Stepwise changes to a minibinder against the probable GTP-binding protein EngB

The target is the probable GTP-binding protein EngB, from Bacteria, and the binder is an 87-residue helical minibinder.

Target sequence: MQESSTTTTKTSIYARARRGQVCVTARWWNMRVDTVEFVMGAVGVDTAPDDGLPEIAFAGRSNVGKSSLINRLVQRKSLARTSSTPGKTQQLNYYLVNERLYLVDLPGYGFVHGGQDLRRSLGKLTDGYLQKRTQLRAVVQLIDARHGPSDLDLQLVETLRASPHPFLLVFTKIDKLTRGKLNQQMKRLEKQGQLADLDYLPFSSENGQGRSDLWQWITETTSDRTTGDRTTIDRSIGDAGESAQPTGEIQHQ

Starting binder sequence: MTYKEVVEMVFEQNREELLEKFREAGTDEKALRHVKFGFHEMLAEEVWQELERQGMPEEEIAANMEDILDMLQFEIDDLEEEYLAAQ

Modelled complex:
């Protein structure tokens, strides 16, 4: 019998959150956020920041907890606003982390007060961003763990599968389920094939579970791949002290 | 009325129609998911309109909208669970 490890490396229990499978690192990261600020709400790709910094986009239904996740991720209480903004101008909200990385909060999909015209405008803004924004490095798609993916969630998954950008499914609000019910839900989704070959991880804004794993994924997808060039992303190390590089060997540092 | 009381009222007014739609869907998971999504959107709009009618400022409705959507989703999911248990 052969272990299925041809494309992955066996790791600690926390590396399993990524697709229930292995990443290559044996160490845990805790991203240190020194600065974070709301920079702007862009109404189109052509009005977004023009400084060339990498972007990680966050997508999800209006009630999925996207703002709470962003706030937990950057360790702020109310920097990102939690709202469905029916009847209001929908924007791409840009948050600059450590002066080097944008977290881009896409408009929530799903319920939109004001009807079809506003829904179409929201869809055009999001589609335009995903198709045209060259600074976009990866997408984090949030799904409420209690309810599983909606039809709109699955529709976005198919759009992201067809795009060149890496993406990660983040199951939110896991603190509202017992561990047994969460396992049951994830097993059901895997049986239905909805998670086939997709990277995912659980997350709780309430207790912070998943924060380190999510920052590790963000760091890996925005890392500078040019040897000797360190200008593209902050590689801050968390409160647990110095750790191995995410792709490096354990004993280095 | 509070927005939470409005959610409860709007859901109760539509409970039987939702059950009828569940019966039309049977036990097909995709069909049930479609029904829940459509009702969730419809009920959210009804709650918004009722809060506006009662004079709540638009900014206050928007500030509570995440909670409203969540409460509606739980009510719909609870009814689906009850329906499926009777099948």

Every structure and every verdict on binding below comes from computed prediction; none has been measured at the bench.

1. F74W: predicted binding holds steady versus the reference, which at this point is the starting design. Binder residue 74 sits on helix 3, where F74 only grazes R146, a loop residue of the target. W74 rests against R146 more fully, since its ring system is larger. That extra contact brings no predicted gain, perhaps because an uncharged ring leaves the arginine's positive charge unanswered. The replacement is not carried forward.

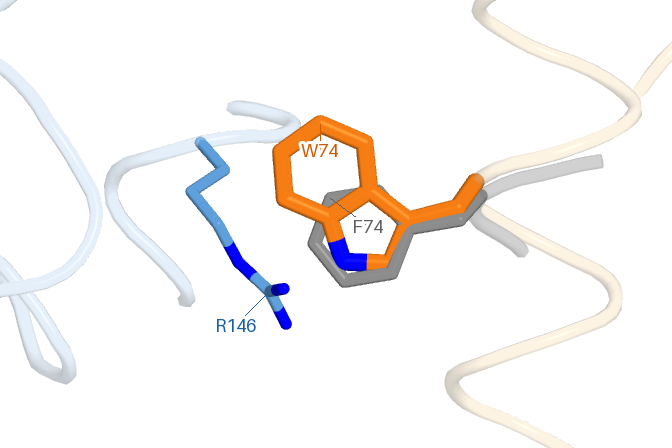
Close-up of F74W, with the old side chain in gray, the new one in orange and target residue R146 in blue. The close-ups each come from a single predicted structure, whose polar contacts are dashed; the text counts only contacts that most of the models share.

2. Introduce A63G and what you get is no shift in predicted binding. Binder residue 63 is also on helix 3, but A63 has no lasting contact with the target, and neither does G63. Glycine generally makes a helix more flexible, yet no cost shows up here. With nothing at the interface gained or lost, a level result is unsurprising. F74 and A63 both stay as they were in the reference.

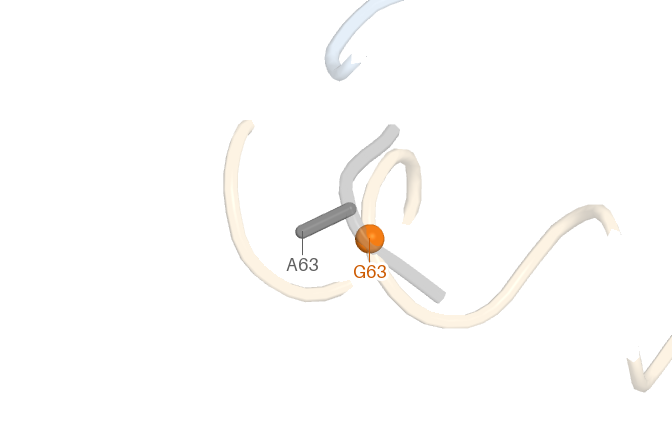
Close-up of A63G, where no target residue is close enough to be drawn.

3. If E66Q is introduced into the binder, binding to the target is predicted to weaken. In the reference, E66 on helix 3 lies against N63, a loop residue of the target. Glutamine is nearly the same size but carries no charge, and the variant's placement on the target is too uncertain for its contacts to be read. The negative charge may matter here, although the old contacts show no charged partner that would explain it. The reference keeps E66.

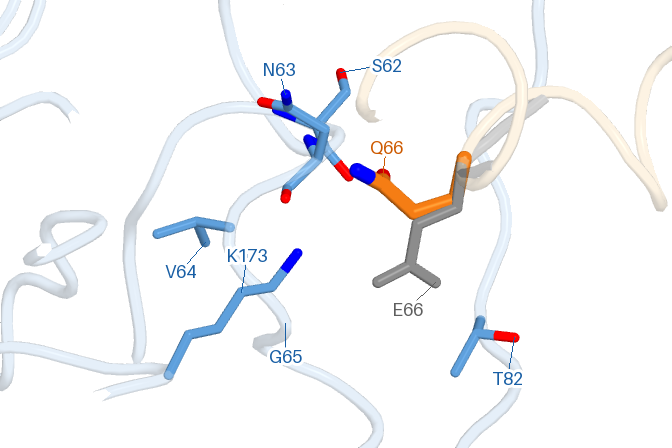
Close-up of E66Q, the variant laid onto the earlier design's pose, with target residues S62, N63, V64, G65, T82 and K173.

4. For the W48E variant, predicted affinity for the target falls relative to the reference. W48 sits on helix 2, where it covers P86 and H113, two loop residues of the target, and also hydrogen-bonds to H113. The model gives no reliable placement for the E48 variant, so its new contacts are unknown. Glutamate is smaller and charged, and it probably cannot replace the broad aromatic surface that tryptophan offers to proline and histidine. W48 is retained.

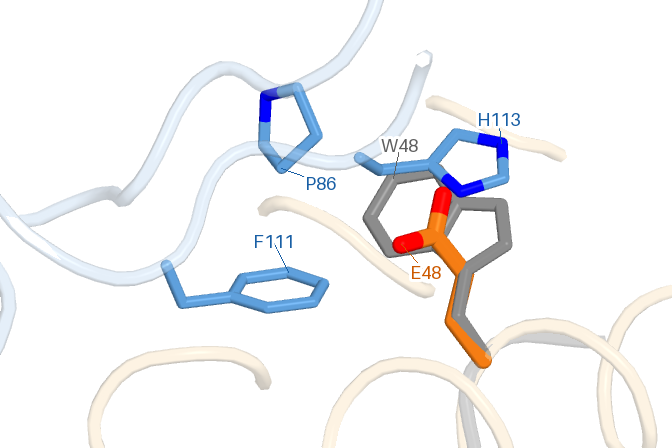
Close-up of W48E, the variant laid onto the earlier design's pose, with target residues P86, F111 and H113.

5. A63S: binding is predicted to hold steady versus the reference. This is the helix 3 position already tried with glycine. A63 makes no lasting contact, while S63 just reaches S84 in a loop of the target. Serine adds a small polar group, but so slight a touch probably contributes little. Across both replacements the position looks indifferent to small changes, and the reference goes on with A63.

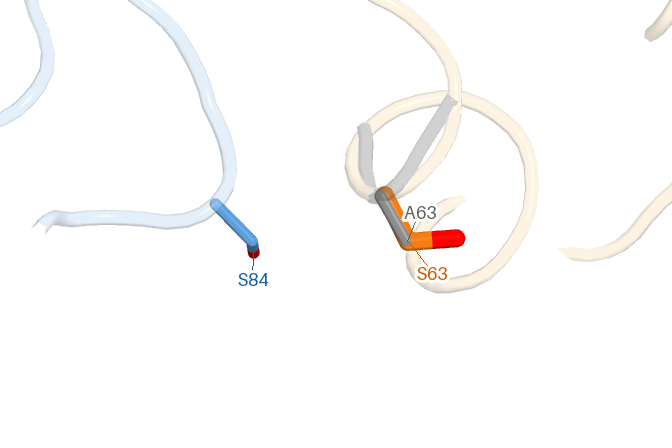
Close-up of A63S, the old binder laid onto the new pose, with target residue S84.

6. Introduce H40K and what you get is a predicted decline in binding. H40, on helix 2, hydrogen-bonds to the target's R61, which lies in a loop. Lysine brings a full positive charge towards that arginine, so repulsion between like charges is a likely reason for the loss. The model does not settle on a dependable pose for the variant, so this cannot be checked against its contacts. H40 remains in the reference.

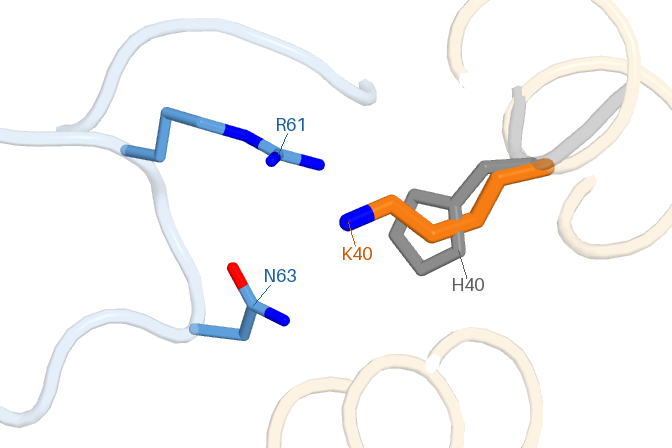
Close-up of H40K, the variant laid onto the earlier design's pose, with target residues R61 and N63.

7. If E59Y is introduced into the binder, binding to the target is predicted to stay about the same. Residue 59 is at the beginning of helix 3, and E59 has no lasting contact with the target. Y59 has none either, despite being larger and aromatic. A side chain that does not meet the target has little chance to help or harm, whatever its chemistry. The reference is unchanged.

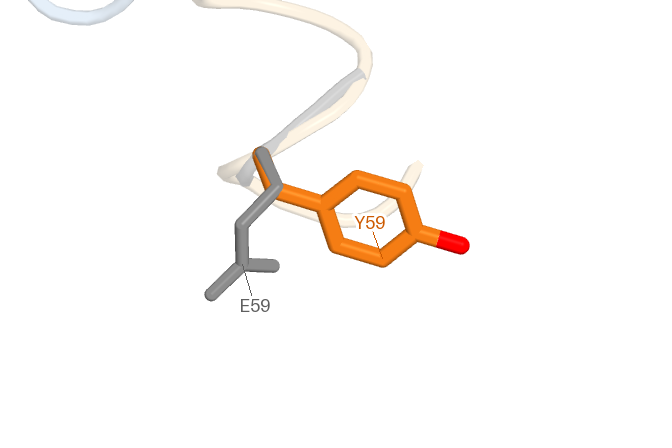
Close-up of E59Y, the old binder laid onto the new pose, where no target residue is close enough to be drawn.

8. For the F74D variant, predicted affinity for the target rises relative to the reference. This is the position where tryptophan made no difference. F74 only grazes the target's R146, whereas D74 forms a salt bridge with it. Elsewhere, the binder's E29 gains a salt bridge with R188 and its A62 comes to rest against T85. The likeliest reason is opposite charge: aspartate answers the arginine in a way that neither aromatic ring does. F74D is carried forward, and the design containing it becomes the reference.

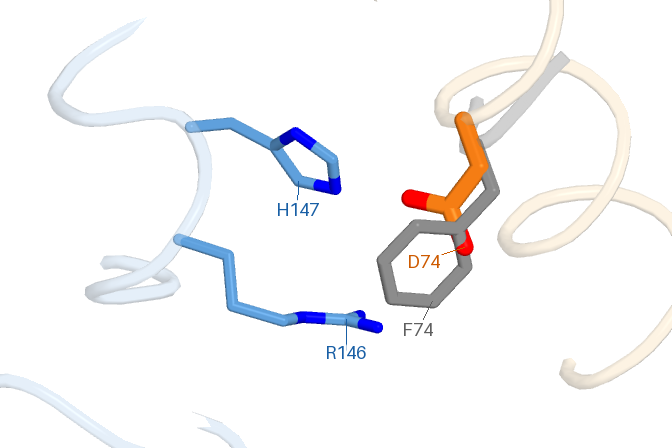
Close-up of F74D, with target residues R146 and H147.

9. D70K: binding is predicted to deteriorate greatly versus the reference. D70 is on helix 3, one turn before D74. In the starting design it forms salt bridges with the target's R146 and K173, though it also sits near D144, which has the same negative charge. Lysine reverses the charge and would face those two basic residues, which probably repel it. Being close to D144 evidently does not make up for this in the prediction. No trustworthy pose emerges for the variant, and D70 stays.

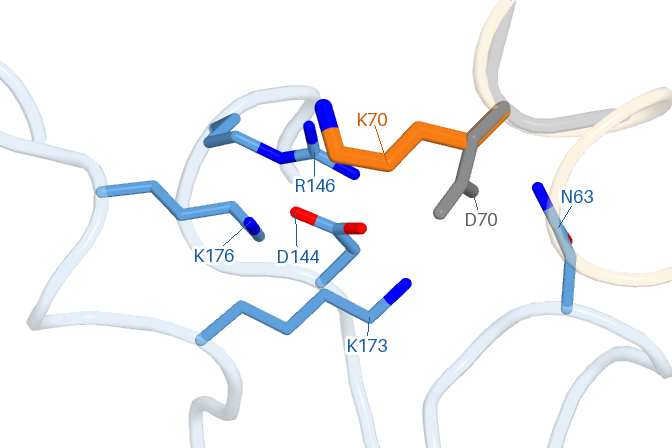
Close-up of D70K, the variant laid onto the earlier design's pose, with target residues N63, D144, R146, K173 and K176.

10. Introduce D77S and what you get is a large predicted improvement in binding. D77, further along helix 3, hydrogen-bonds to the target's H147 and lies against it. S77 touches R146 and H147 only lightly, so the contacts at this position actually thin out. Around it, Q73 gains a hydrogen bond to N63, D74 gains one to H147, and D78 forms a salt bridge with R146, while D70 loses its own salt bridge with R146. Removing one negative charge from an acidic stretch may ease crowding among like charges, but the contacts do not fully account for so large a gain. D77S joins F74D in the new reference.

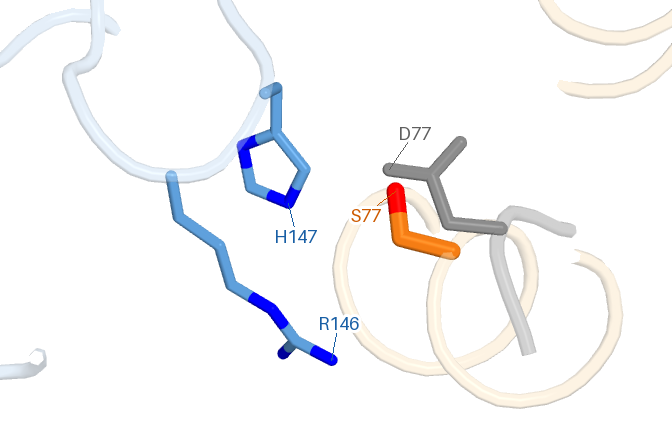
Close-up of D77S, with target residues R146 and H147.

11. If Q73Y is introduced into the binder, binding to the target is predicted to weaken. Q73, on helix 3, hydrogen-bonds to the target's N63 and H147 and also lies against H147. Y73 keeps only the contact with the histidine's surface. D74 loses its hydrogen bond to H147 as well, and the contacts of F37, E41 and W48 on helix 2 rearrange. Tyrosine offers more ring but lacks glutamine's amide, so lost polar contacts are the probable cause. Q73 is kept.

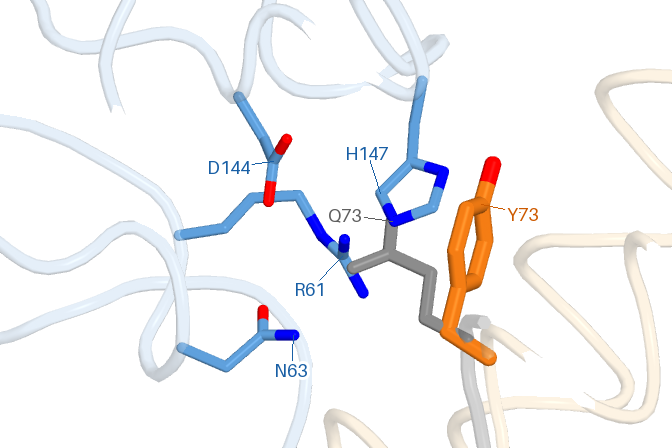
Close-up of Q73Y, with target residues R61, N63, D144 and H147.

12. For the E41R variant, predicted affinity for the target falls relative to the reference. E41, on helix 2, forms a salt bridge with the target's R119, lies against F111 and hydrogen-bonds to that residue's backbone. R41 merely brushes G110, F111 and D117. E45 picks up a hydrogen bond to the backbone of G114, but this does not rescue the prediction. Arginine facing R119 puts like charges together where there was an attraction, a likely reason for the decline. The reference retains E41.

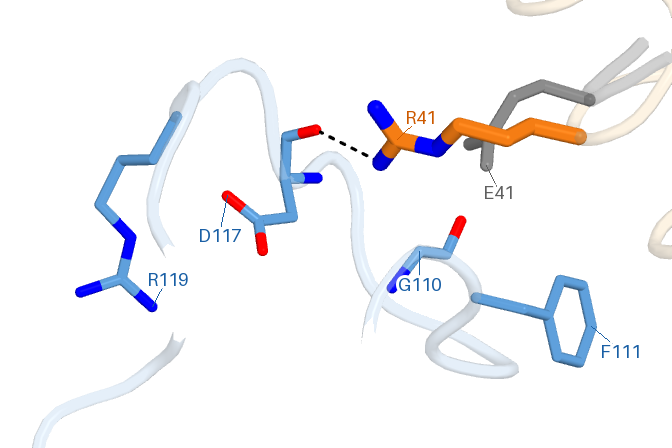
Close-up of E41R, with target residues G110, F111, D117 and R119.

13. A62T: predicted binding holds steady versus the reference. A62, near the start of helix 3, rests against S84, T85 and P86 in a loop of the target. T62 keeps no more than a faint touch on P86. Threonine is bulkier and may fit less closely, yet the thinner contact carries no predicted penalty, which suggests that this edge of the interface contributes modestly. A62 remains in place.

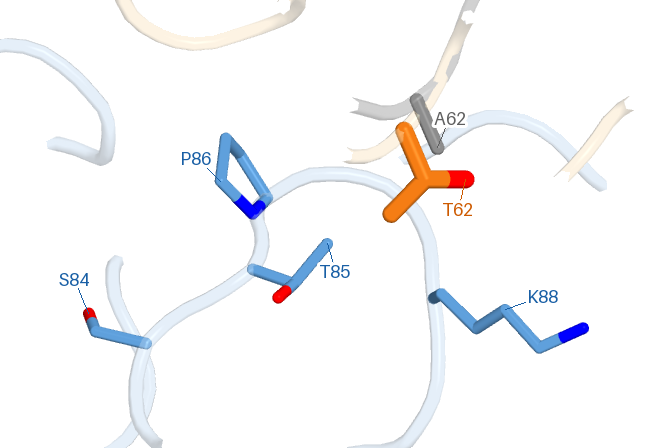
Close-up of A62T, with target residues S84, T85, P86 and K88.

14. Introduce E66R and what you get is a predicted decline in binding. This is the helix 3 position where glutamine also fared worse. In the current reference, E66 lies against the target's N63 and T82; R66 keeps N63 and loses T82. R33 gains contact with L154, without making up the difference. Both replacements remove the negative charge, so that charge may be what the position needs, though again no direct charged partner appears. E66 is not replaced.

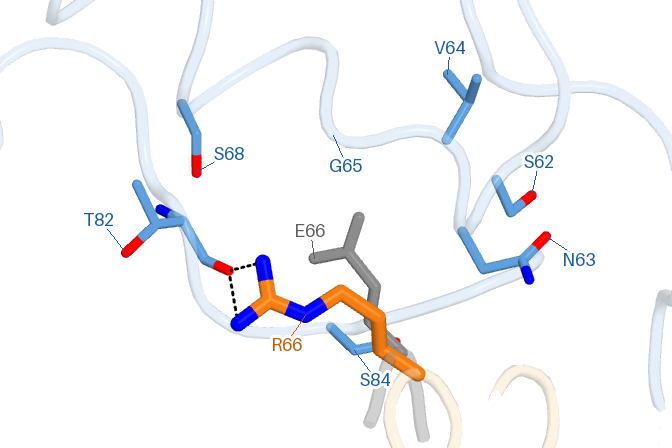
Close-up of E66R, with target residues S62, N63, V64, G65, S68, T82 and S84.

15. If A44R is introduced into the binder, binding to the target is predicted to weaken greatly. A44, on helix 2, is a small side chain resting against F111, a loop residue of the target. Arginine is far larger and charged, and there is probably no room for it where alanine fits closely against an aromatic ring. The model finds no dependable placement for the variant, so any new contacts remain unknown. The reference keeps A44.

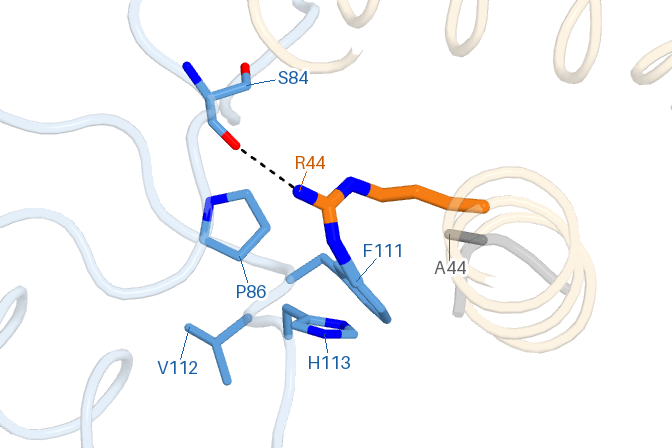
Close-up of A44R, with target residues S84, P86, F111, V112 and H113.

16. For the F37D variant, predicted affinity for the target rises relative to the reference. F37, on helix 2, lies against the target's L152. D37 gives up that greasy contact, forms a salt bridge with R61, rests against S150 and hydrogen-bonds to the backbone of D151. Its charge also sits near that of D151, which is unfavorable. R33 gains contact with L154, while E41 loses its bond to the backbone of F111 and E81 its salt bridge with R146. The new attraction to R61 plausibly outweighs these losses. F37D is carried forward with F74D and D77S.

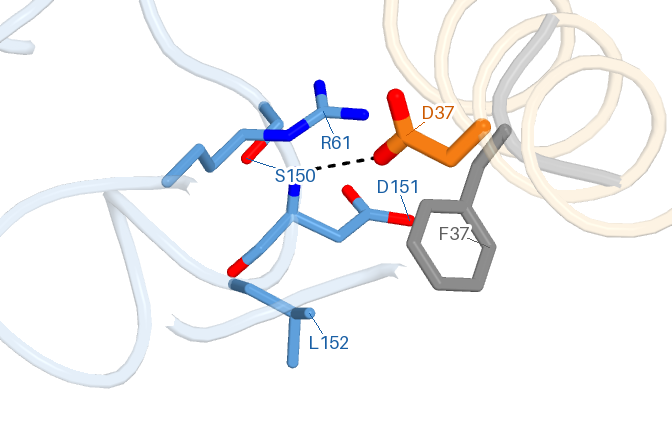
Close-up of F37D, with target residues R61, S150, D151 and L152.

17. E58K: binding is predicted to hold steady versus the reference. E58 is at the start of helix 3 and has no lasting contact with the target; the same is true of K58. Even a full reversal of charge makes no predicted difference, probably because the side chain has no close partner. The reference stays with E58.

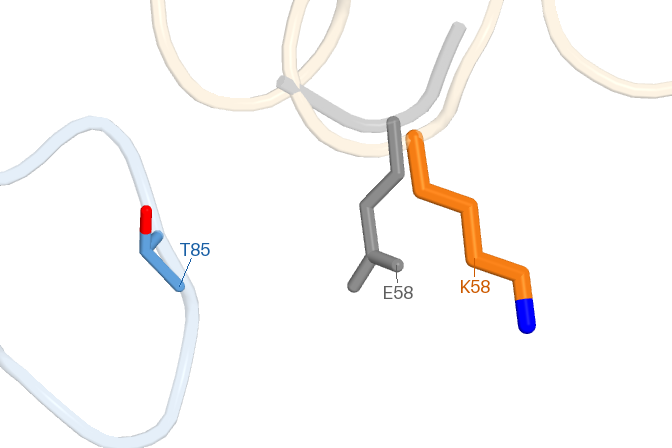
Close-up of E58K, with target residue T85.

18. Introduce E58Q and what you get is no shift in predicted binding. At the position just tried with lysine, Q58 brushes the target's P86, where E58 had no lasting contact. W48 also comes to rest against P86, and E81 regains a salt bridge with R146. These additions do not move the prediction, and the contacts do not say why. E58 is left as it was.

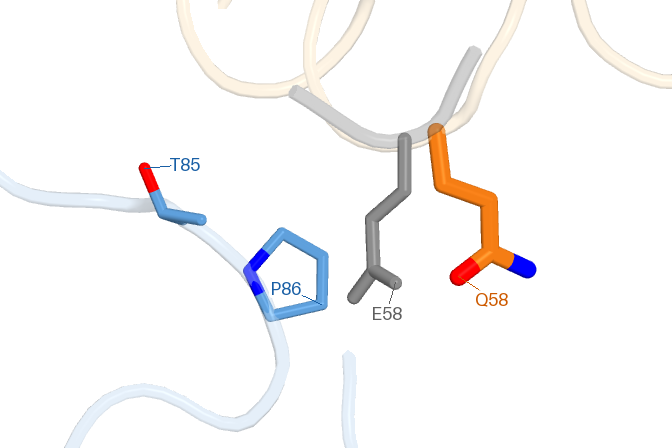
Close-up of E58Q, with target residues T85 and P86.

The best design overall is therefore the one reached at step 16, carrying F74D, D77S and F37D. It is predicted to bind far better than the starting design, with a confidently modelled interface.

Final binder sequence: MTYKEVVEMVFEQNREELLEKFREAGTDEKALRHVKDGFHEMLAEEVWQELERQGMPEEEIAANMEDILDMLQDEISDLEEEYLAAQ

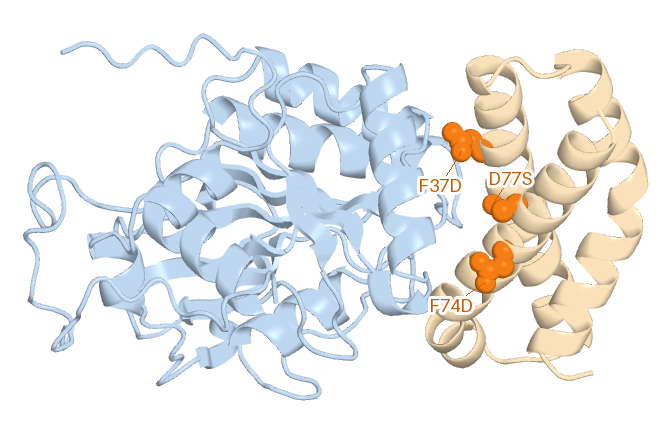
The whole final complex, with the target in pale blue, the binder in pale orange and the side chains that differ from the start as orange spheres.

What this target wants, as far as the predictions go, is a binder whose helices 2 and 3 present acidic and polar side chains to its basic loops, around a smaller aromatic and nonpolar center. On helix 2, the predictions favor aspartate at 37 and histidine at 40, both facing R61, and glutamate at 41 facing R119. Alanine at 44 leaves space for F111, and tryptophan at 48 covers F111 and H113. On helix 3, they favor glutamate at 66 beside N63 and T82, aspartate at 70 near K173, glutamine at 73 for N63 and H147, and aspartate at 74 for R146. Serine at 77 is preferred to aspartate, for reasons less clear than the size of the gain.

The changes to avoid are positive charges at 40, 41, 66 and 70, a large charged side chain at 44, and the loss of the aromatic ring at 48 or of the amide at 73. More negative charge is not always better, as position 77 shows. Positions 58, 59, 62 and 63 tolerated everything tried, so they offer freedom but little leverage. R33, H34, E45, M65 and L69 also touch the target in the final model, but they were never varied, so their importance remains open.